Antibody mutations at a loop and helix surface of LuxO

An aspartate set between a proline and a methionine marks the binding site on the target, the response regulatory domain of LuxO from Vibrio cholerae serotype O1. It lies in a loop bordered by helices that carry both charged and hydrophobic side chains. The binder is an antibody Fv, numbered sequentially along each chain. All structures here are models, so every effect on binding is a prediction rather than a measurement.

Target sequence: MVEDTASVAALYRSYLTPLDIDINIVGTGRDAIESIGRREPDLILLDLRLPDMTGMDVLYAVKEKSPDVPIVFMTAHGSIDTAVEAMRHGAQDFLIKPCEADRLRVTVNNAI

Starting antibody: VH: QITLKESGPTLVKPTQTLTLTCTFSGFFLFFFGVEVSWIRQPPGKALEWLASIDDDGDKDYNPSLKSRLTVTKDTSKNQVVLTMTNMDPVDTATYYCARENNSYFFYWGQGTLVTVSS VL: DIQMTQSPSSLSTSVGDRVTITCRASQDISDEFAWYQQKPGKAPKLLIYDTKKLYSGVASRFSGSGSGTDFTFTISSLQPEDVATYFCQQEDDNPYTFGQGTKLEIK

Backbone model:
Amino acid sequence: MVEDTASVAALYRSYLTPLDIDINIVGTGRDAIESIGRREPDLILLDLRLPDMTGMDVLYAVKEKSPDVPIVFMTAHGSIDTAVEAMRHGAQDFLIKPCEADRLRVTVNNAI
Amino acid sequence: QITLKESGPTLVKPTQTLTLTCTFSGFFLFFFGVEVSWIRQPPGKALEWLASIDDDGDKDYNPSLKSRLTVTKDTSKNQVVLTMTNMDPVDTATYYCARENNSYFFYWGQGTLVTVSS
Amino acid sequence: DIQMTQSPSSLSTSVGDRVTITCRASQDISDEFAWYQQKPGKAPKLLIYDTKKLYSGVASRFSGSGSGTDFTFTISSLQPEDVATYFCQQEDDNPYTFGQGTKLEIK
Repeated sequence: MVEDTASVAALYRSYLTPLDIDINIVGTGRDAIESIGRREPDLILLDLRLPDMTGMDVLYAVKEKSPDVPIVFMTAHGSIDTAVEAMRHGAQDFLIKPCEADRLRVTVNNAI
Repeated sequence: QITLKESGPTLVKPTQTLTLTCTFSGFFLFFFGVEVSWIRQPPGKALEWLASIDDDGDKDYNPSLKSRLTVTKDTSKNQVVLTMTNMDPVDTATYYCARENNSYFFYWGQGTLVTVSS
Repeated sequence: DIQMTQSPSSLSTSVGDRVTITCRASQDISDEFAWYQQKPGKAPKLLIYDTKKLYSGVASRFSGSGSGTDFTFTISSLQPEDVATYFCQQEDDNPYTFGQGTKLEIK
């Protein structure tokens, strides 16, 4: 999970507790790219807005090195155009924050 | 990996026009929210922001220099170009391009020293 | 333009010492404030953004604080690799402006 807001990250971690999965949380795009390069995850939950880069930058970097890792975008503001751009560049799914626990669990289960 | 690199002349004569090119990799200027800026630093002096251009092609200029500056982009070449007219010896500086995100400069080029001298 | 005034302009101190650099804005600004490190012949490196947030890979000995017009940068225990010039930046208003810098030396 790539999320710069600790309270939001903690909330979504709690939503995913029933799935019994290993969750690594990073707060910047630089940390995300470094973490993925060290240990390839089964799924990336990725905010479109990060402090140091955009989620599109992270997507581009991941698809170049680890093209099979599914990426689900999460954003406070989604539009049809933003969702289309993300999916066109290889995102698995796109979620709008705040996201309900059931929606998040289903999306994560389907992406795994 | 996000990288930026400045290129252009290192010596210009007074009154000439300076043209600098920033070539970048690891991102595209059309990505949502991407903004590239030009910043200079005279030897031993403070940094001075010059201009920015974003993914929509919107431009901002330092008001004190606006009449002398033009920033453009070439998305197909992954380049941003700065033009500064009527160069003077006081414009001698290291010129940087940098990636701006949320108004902070997280990624910088190595810089290019431009000397303005007869 | 918002003027940024740094103090001191230079500082010479010993390894292990606490270093404090201040930056004063000419008017009230929001938390949109950053600190950069610059070594000779190198581009600036962002250390701190949003007044107190450490960027990825920045050592925990660095910190920032402040609000309004008064902002502070601190190195809790100076290390040899911290010899550099340090700049503040405001981003609250156009044009973005930088402090004149503080040259930090060991001795």

Initially, heavy-chain Asn101, Phe106 and Tyr107 in CDR-H3 cover the target loop around Asp52, and heavy-chain Arg99 forms a salt bridge with target Asp57. CDR-H1 phenylalanines meet target Leu48, Met56 and Tyr60, while light-chain Tyr55 and Ser56 engage target Arg30, Asp31 and Asp52. Each candidate is built from and compared with the template, the best design so far.

Light-chain P95V, in CDR-L3, ranks better and becomes the template. Neither proline nor valine keeps a contact with the target, but heavy-chain Asn102 gains a hydrogen bond to the backbone of target Pro51. The benefit is presumably indirect.

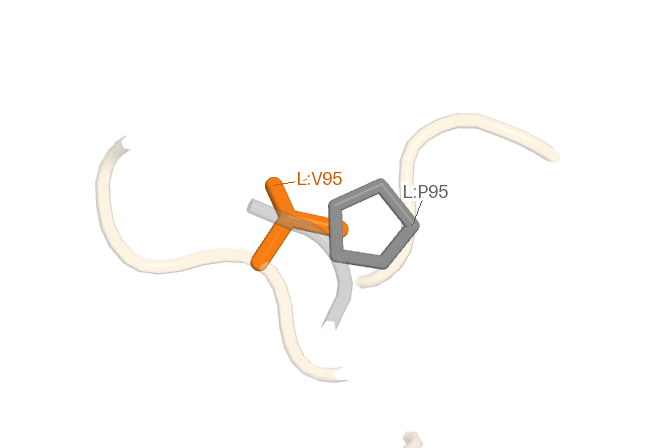
Light-chain P95V is shown with the old side chain gray and the new one orange; target residues, blue in other close-ups, are too distant to appear. Dashes in these pictures mark polar contacts in a single prediction; only those that persist from model to model count as bonds in the text.

Light-chain S56N, in CDR-L2, is predicted to diminish binding. Asparagine keeps the hydrogen bond to target Asp31 and adds one to Thr28, but the backbone bond that serine makes to target Arg30 disappears. The larger side chain may fit less well against this helix, and serine stays.

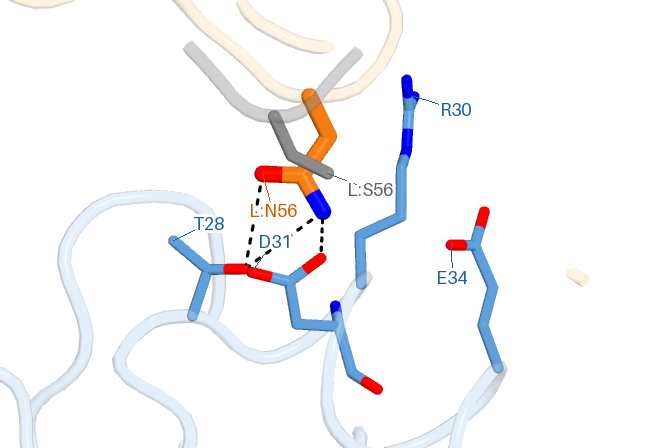
Light-chain S56N is shown with target Thr28, Arg30, Asp31 and Glu34.

Heavy-chain F28K+F30N with light-chain K53R+D92E ranks about the same and is not adopted. In CDR-H1, Lys28 lies against target Tyr60 as phenylalanine did, while position 30 exchanges packing on target His89 for a faint contact with Glu85. Light-chain Arg53 grazes target Asp4, light-chain Glu92 makes no lasting contact, and light-chain Ser56 stops packing against target Arg30. Neither phenylalanine appears essential in this combination.

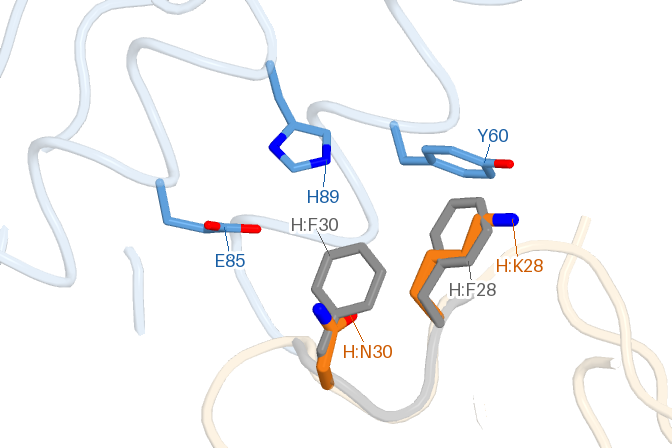
Heavy-chain F28K+F30N is shown with target Tyr60, Glu85 and His89.

For heavy-chain N101Y, in CDR-H3, the predicted effect is neutral, and the template stands. Tyrosine spreads over target Pro51 through Thr54 but lacks asparagine's hydrogen bonds to the Leu50 and Pro51 backbone. Heavy-chain Phe31 gains contact with target Thr54, and heavy-chain Ile2 leaves target Met53 and Asp57. These gains and losses may cancel.

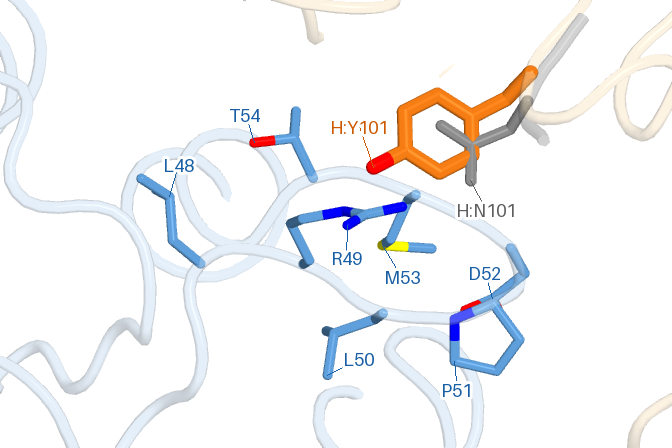
Heavy-chain N101Y is shown with the target loop from Leu48 to Thr54.

Heavy-chain F28W+L29F+F30S+N101Y is predicted to boost binding, and all four mutations enter the template. Where Phe28 reached only target Tyr60, the broader tryptophan ring covers Met56, Leu59, Tyr60 and His89, a largely hydrophobic patch. Heavy-chain Tyr101 again lies along the target loop, now also hydrogen bonding to the backbone of Leu50 and Met53. Heavy-chain Phe29 has no stable target contact, and Ser30 gives up target His89 and only brushes Glu85. The tryptophan and tyrosine are plausible contributors, but this candidate cannot apportion the credit.

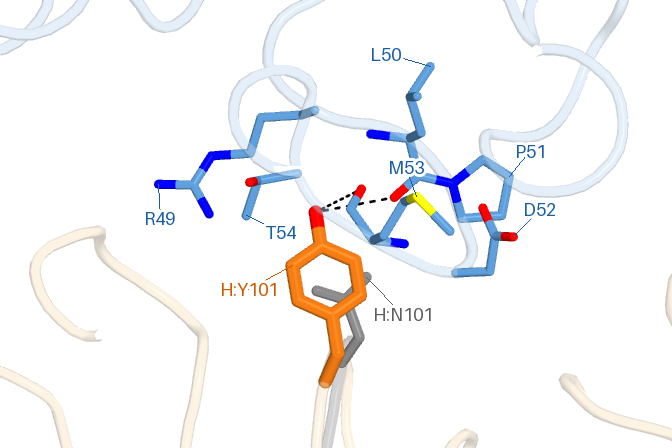
Heavy-chain N101Y is shown with target Arg49 through Thr54.

Heavy-chain Y104K, in CDR-H3, is predicted to be harmless but brings no advantage and is not kept. Neither side chain engages the target consistently. Nearby, heavy-chain Tyr101 gains packing against target Leu50 as heavy-chain Asn102 loses its bond to that residue's backbone, possibly an even trade.

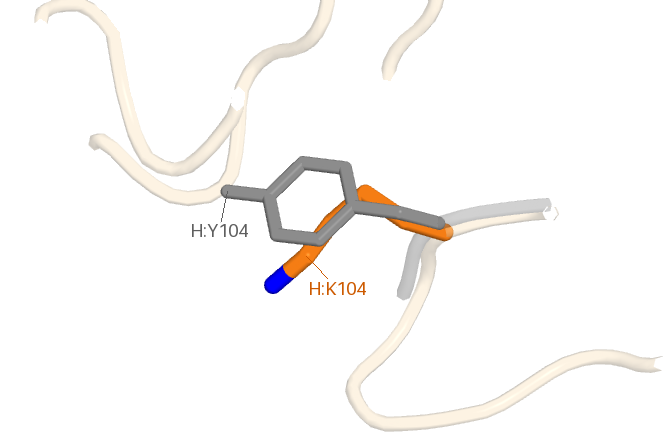
Heavy-chain Y104K is shown, with no target residue near enough to draw.

With heavy-chain V36I, in CDR-H1, the candidate ranks higher and becomes the template. Neither residue has a steady target contact, so the interface does not explain the gain. The extra carbon might improve packing within the antibody.

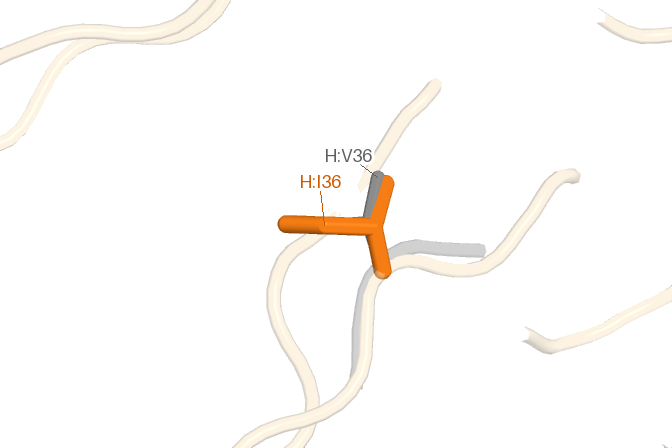
Heavy-chain V36I is shown, with no target residue in drawing range.

Heavy-chain S30R leaves the ranking about level, so serine remains. Arginine turns a glancing contact with target Glu85 into a salt bridge. The cost of desolvating the charges and ordering a long side chain may offset their attraction.

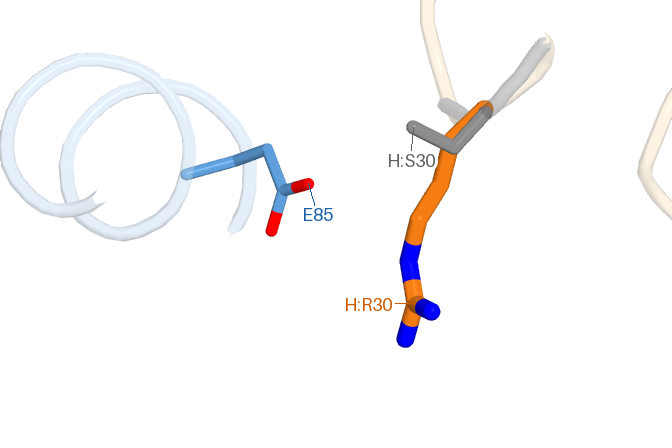
Heavy-chain S30R is shown with target Glu85.

The predicted effect of light-chain S56R is strongly negative. Arginine still rests against target Arg30 but loses serine's hydrogen bonds to Arg30 and Asp31. Heavy-chain Ile2, Phe106 and Tyr107 also lose their packing on target Asp57, Pro51 and Met53, respectively. As with asparagine, a larger residue seems to disturb the close fit, here with consequences across the interface.

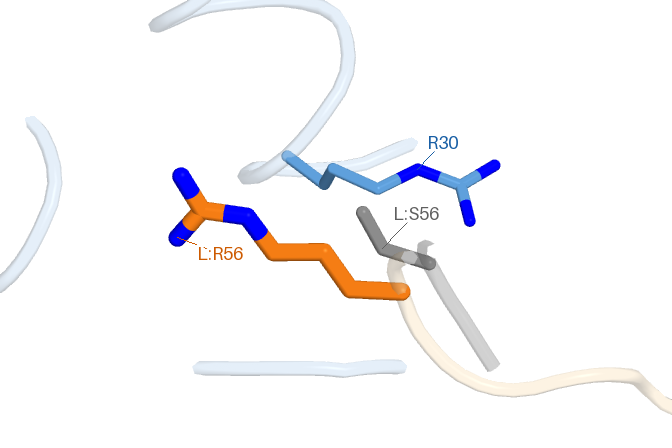
Light-chain S56R is shown with target Arg30, the old binder laid onto the new pose.

Heavy-chain W28H+F32W+F106N with light-chain Y55H ranks far lower. Heavy-chain His28 retains only target His89 from the tryptophan's patch, and Asn106 barely reaches target Asp52, where phenylalanine covered both Pro51 and Asp52. Light-chain His55 loses tyrosine's packing and its hydrogen bond to target Asp52. Heavy-chain Trp32 picks up target Arg49, His77 and a backbone bond with Thr54, but leaves Met56 and Glu85. Losing several large aromatic surfaces probably matters, although no mutation can be singled out.

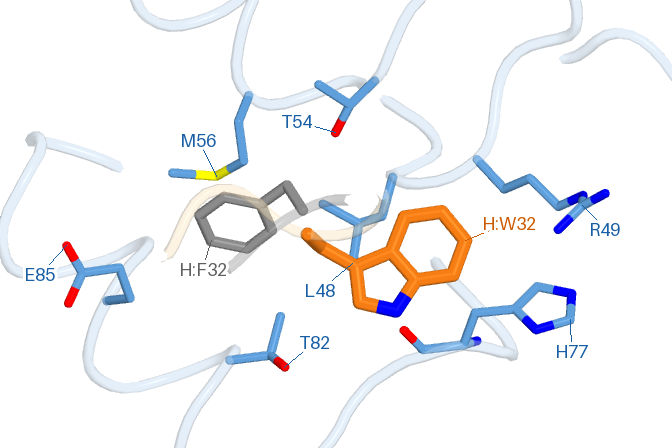
Heavy-chain F32W is shown with target Leu48, Arg49, Thr54, Met56, His77, Thr82 and Glu85.

Heavy-chain F27N, in CDR-H1, is predicted to be very harmful. Phenylalanine only skims target Asp57 and Tyr60, and the mutant cannot be placed reliably on the target, so contacts offer little explanation. The ring may support the shape of CDR-H1.

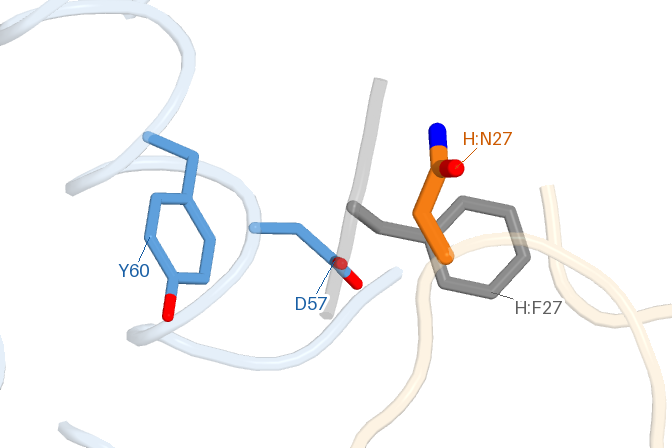
Heavy-chain F27N is shown with target Asp57 and Tyr60.

Heavy-chain W28K ranks worse. Lysine keeps target Tyr60 but gives up Met56, Leu59 and His89, and heavy-chain Tyr101 loses its bond to the target Leu50 backbone. This single mutation supports a role for tryptophan's breadth, since lysine, like the original phenylalanine, reaches only one part of the patch.

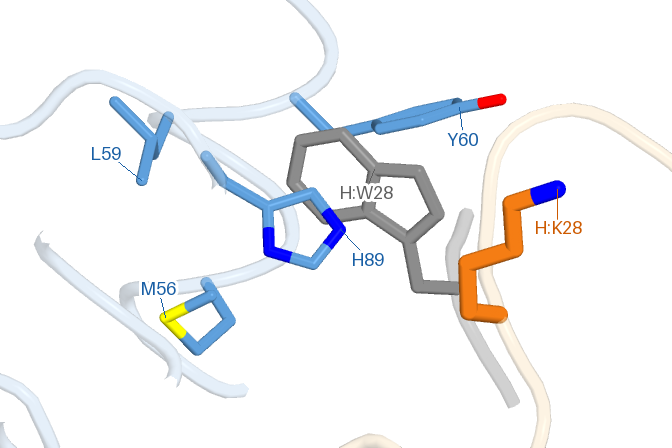
Heavy-chain W28K is shown with target Met56, Leu59, Tyr60 and His89.

Heavy-chain W28Y+F32I+Y101P with light-chain Y55Q is predicted to diminish binding greatly. On the heavy chain, Tyr28 holds only target Tyr60, Ile32 only target Thr82, and Pro101 only target Asp52. Proline has no hydrogen bond donor, and the bonds from this position to the target backbone vanish. Light-chain Gln55 loses target Asp52 and just grazes Arg30. Contact shrinks at every mutated position, so the penalty may be shared.

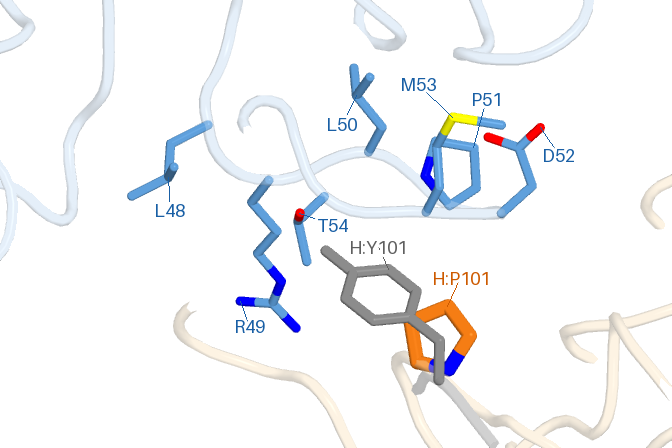
Heavy-chain Y101P is shown with target Leu48 through Thr54.

The candidate carrying heavy-chain F27Y+F31M+Y101Q and light-chain S56D ranks far worse. Heavy-chain Gln101 still meets target Asp52 and Met53 but lacks tyrosine's backbone bonds. Light-chain Asp56 preserves the backbone bond to target Arg30, yet puts a negative charge beside Asp31. On the heavy chain, Tyr27 settles against target Asp57, Tyr60 and Ala61, Trp28 loses target Met56 and Leu59, and position 31 still has no steady contact. Repulsion, lost bonds and reduced tryptophan coverage could all contribute.

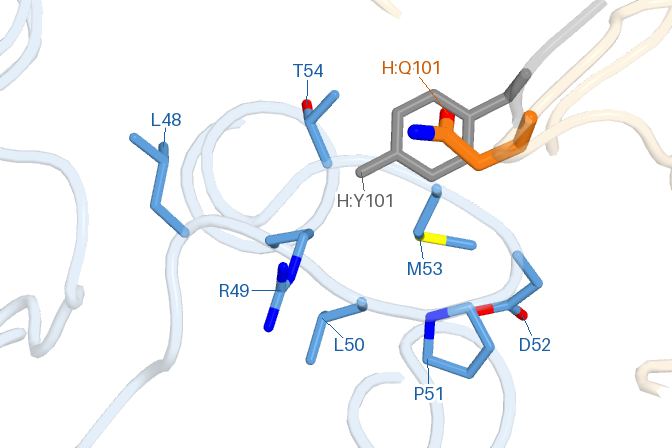
Heavy-chain Y101Q is shown with target Leu48 through Thr54.

For heavy-chain Y101R, the predicted effect is negative. Arginine preserves the hydrogen bonds to the target Leu50 and Met53 backbone, but no longer covers Pro51 or Thr54 and brings a positive charge near target Arg49. Backbone bonding alone thus seems insufficient to match tyrosine.

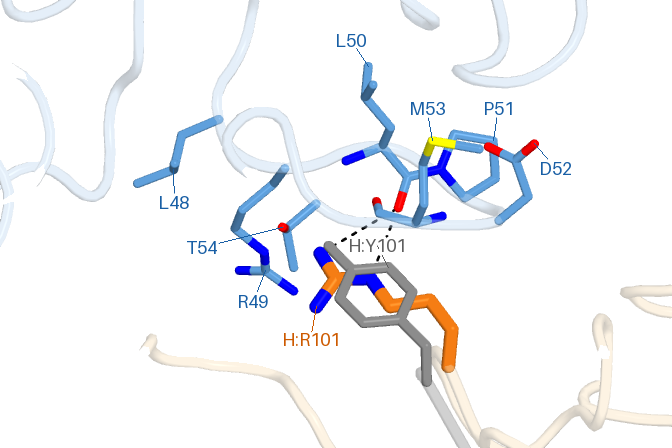
Heavy-chain Y101R is shown with target Leu48 through Thr54, including Arg49.

The best design carries heavy-chain F28W+L29F+F30S+V36I+N101Y and light-chain P95V. It ranks far better than the starting antibody, and its interface is predicted with moderate confidence.

Final antibody: VH: QITLKESGPTLVKPTQTLTLTCTFSGFWFSFFGVEISWIRQPPGKALEWLASIDDDGDKDYNPSLKSRLTVTKDTSKNQVVLTMTNMDPVDTATYYCAREYNSYFFYWGQGTLVTVSS VL: DIQMTQSPSSLSTSVGDRVTITCRASQDISDEFAWYQQKPGKAPKLLIYDTKKLYSGVASRFSGSGSGTDFTFTISSLQPEDVATYFCQQEDDNVYTFGQGTKLEIK

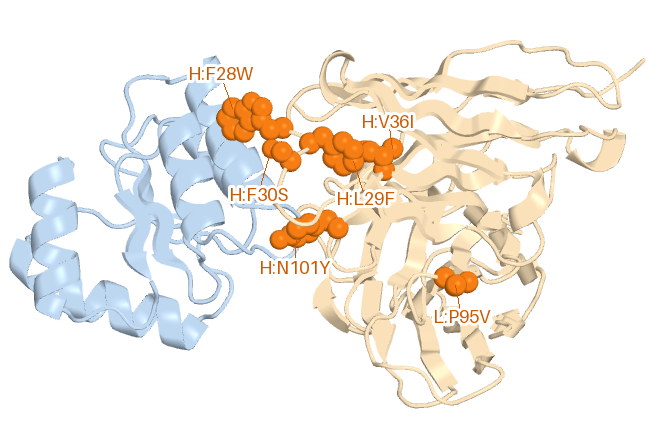
The whole final complex is shown with the target pale blue, the binder pale orange and the side chains that differ from the start as orange spheres.

Against this target, the predictions favor broad aromatic coverage combined with hydrogen bonds to the loop backbone. Tryptophan suits heavy-chain position 28, spanning target Met56, Leu59, Tyr60 and His89, while heavy-chain Phe32 covers the neighboring surface around target Leu48 and Thr82. At heavy-chain position 101, tyrosine supplies both packing and backbone bonds, though its advantage emerges only alongside the CDR-H1 mutations. Heavy-chain Asn102, Phe106 and Tyr107 and light-chain Tyr49 and Tyr55 complete the modelled grip on the loop, and heavy-chain Arg99 pairs with target Asp57, but none of these is tested alone. A small, neutral serine is preferred at light-chain position 56. Heavy-chain Phe27 and Ile36 and light-chain Val95 are favored despite little or no target contact.

The predictions argue against larger or charged residues at light-chain position 56, narrower side chains at heavy-chain position 28, asparagine at heavy-chain position 27, and like charges near target Asp31 or Arg49. An added salt bridge to target Glu85 brings no predicted gain.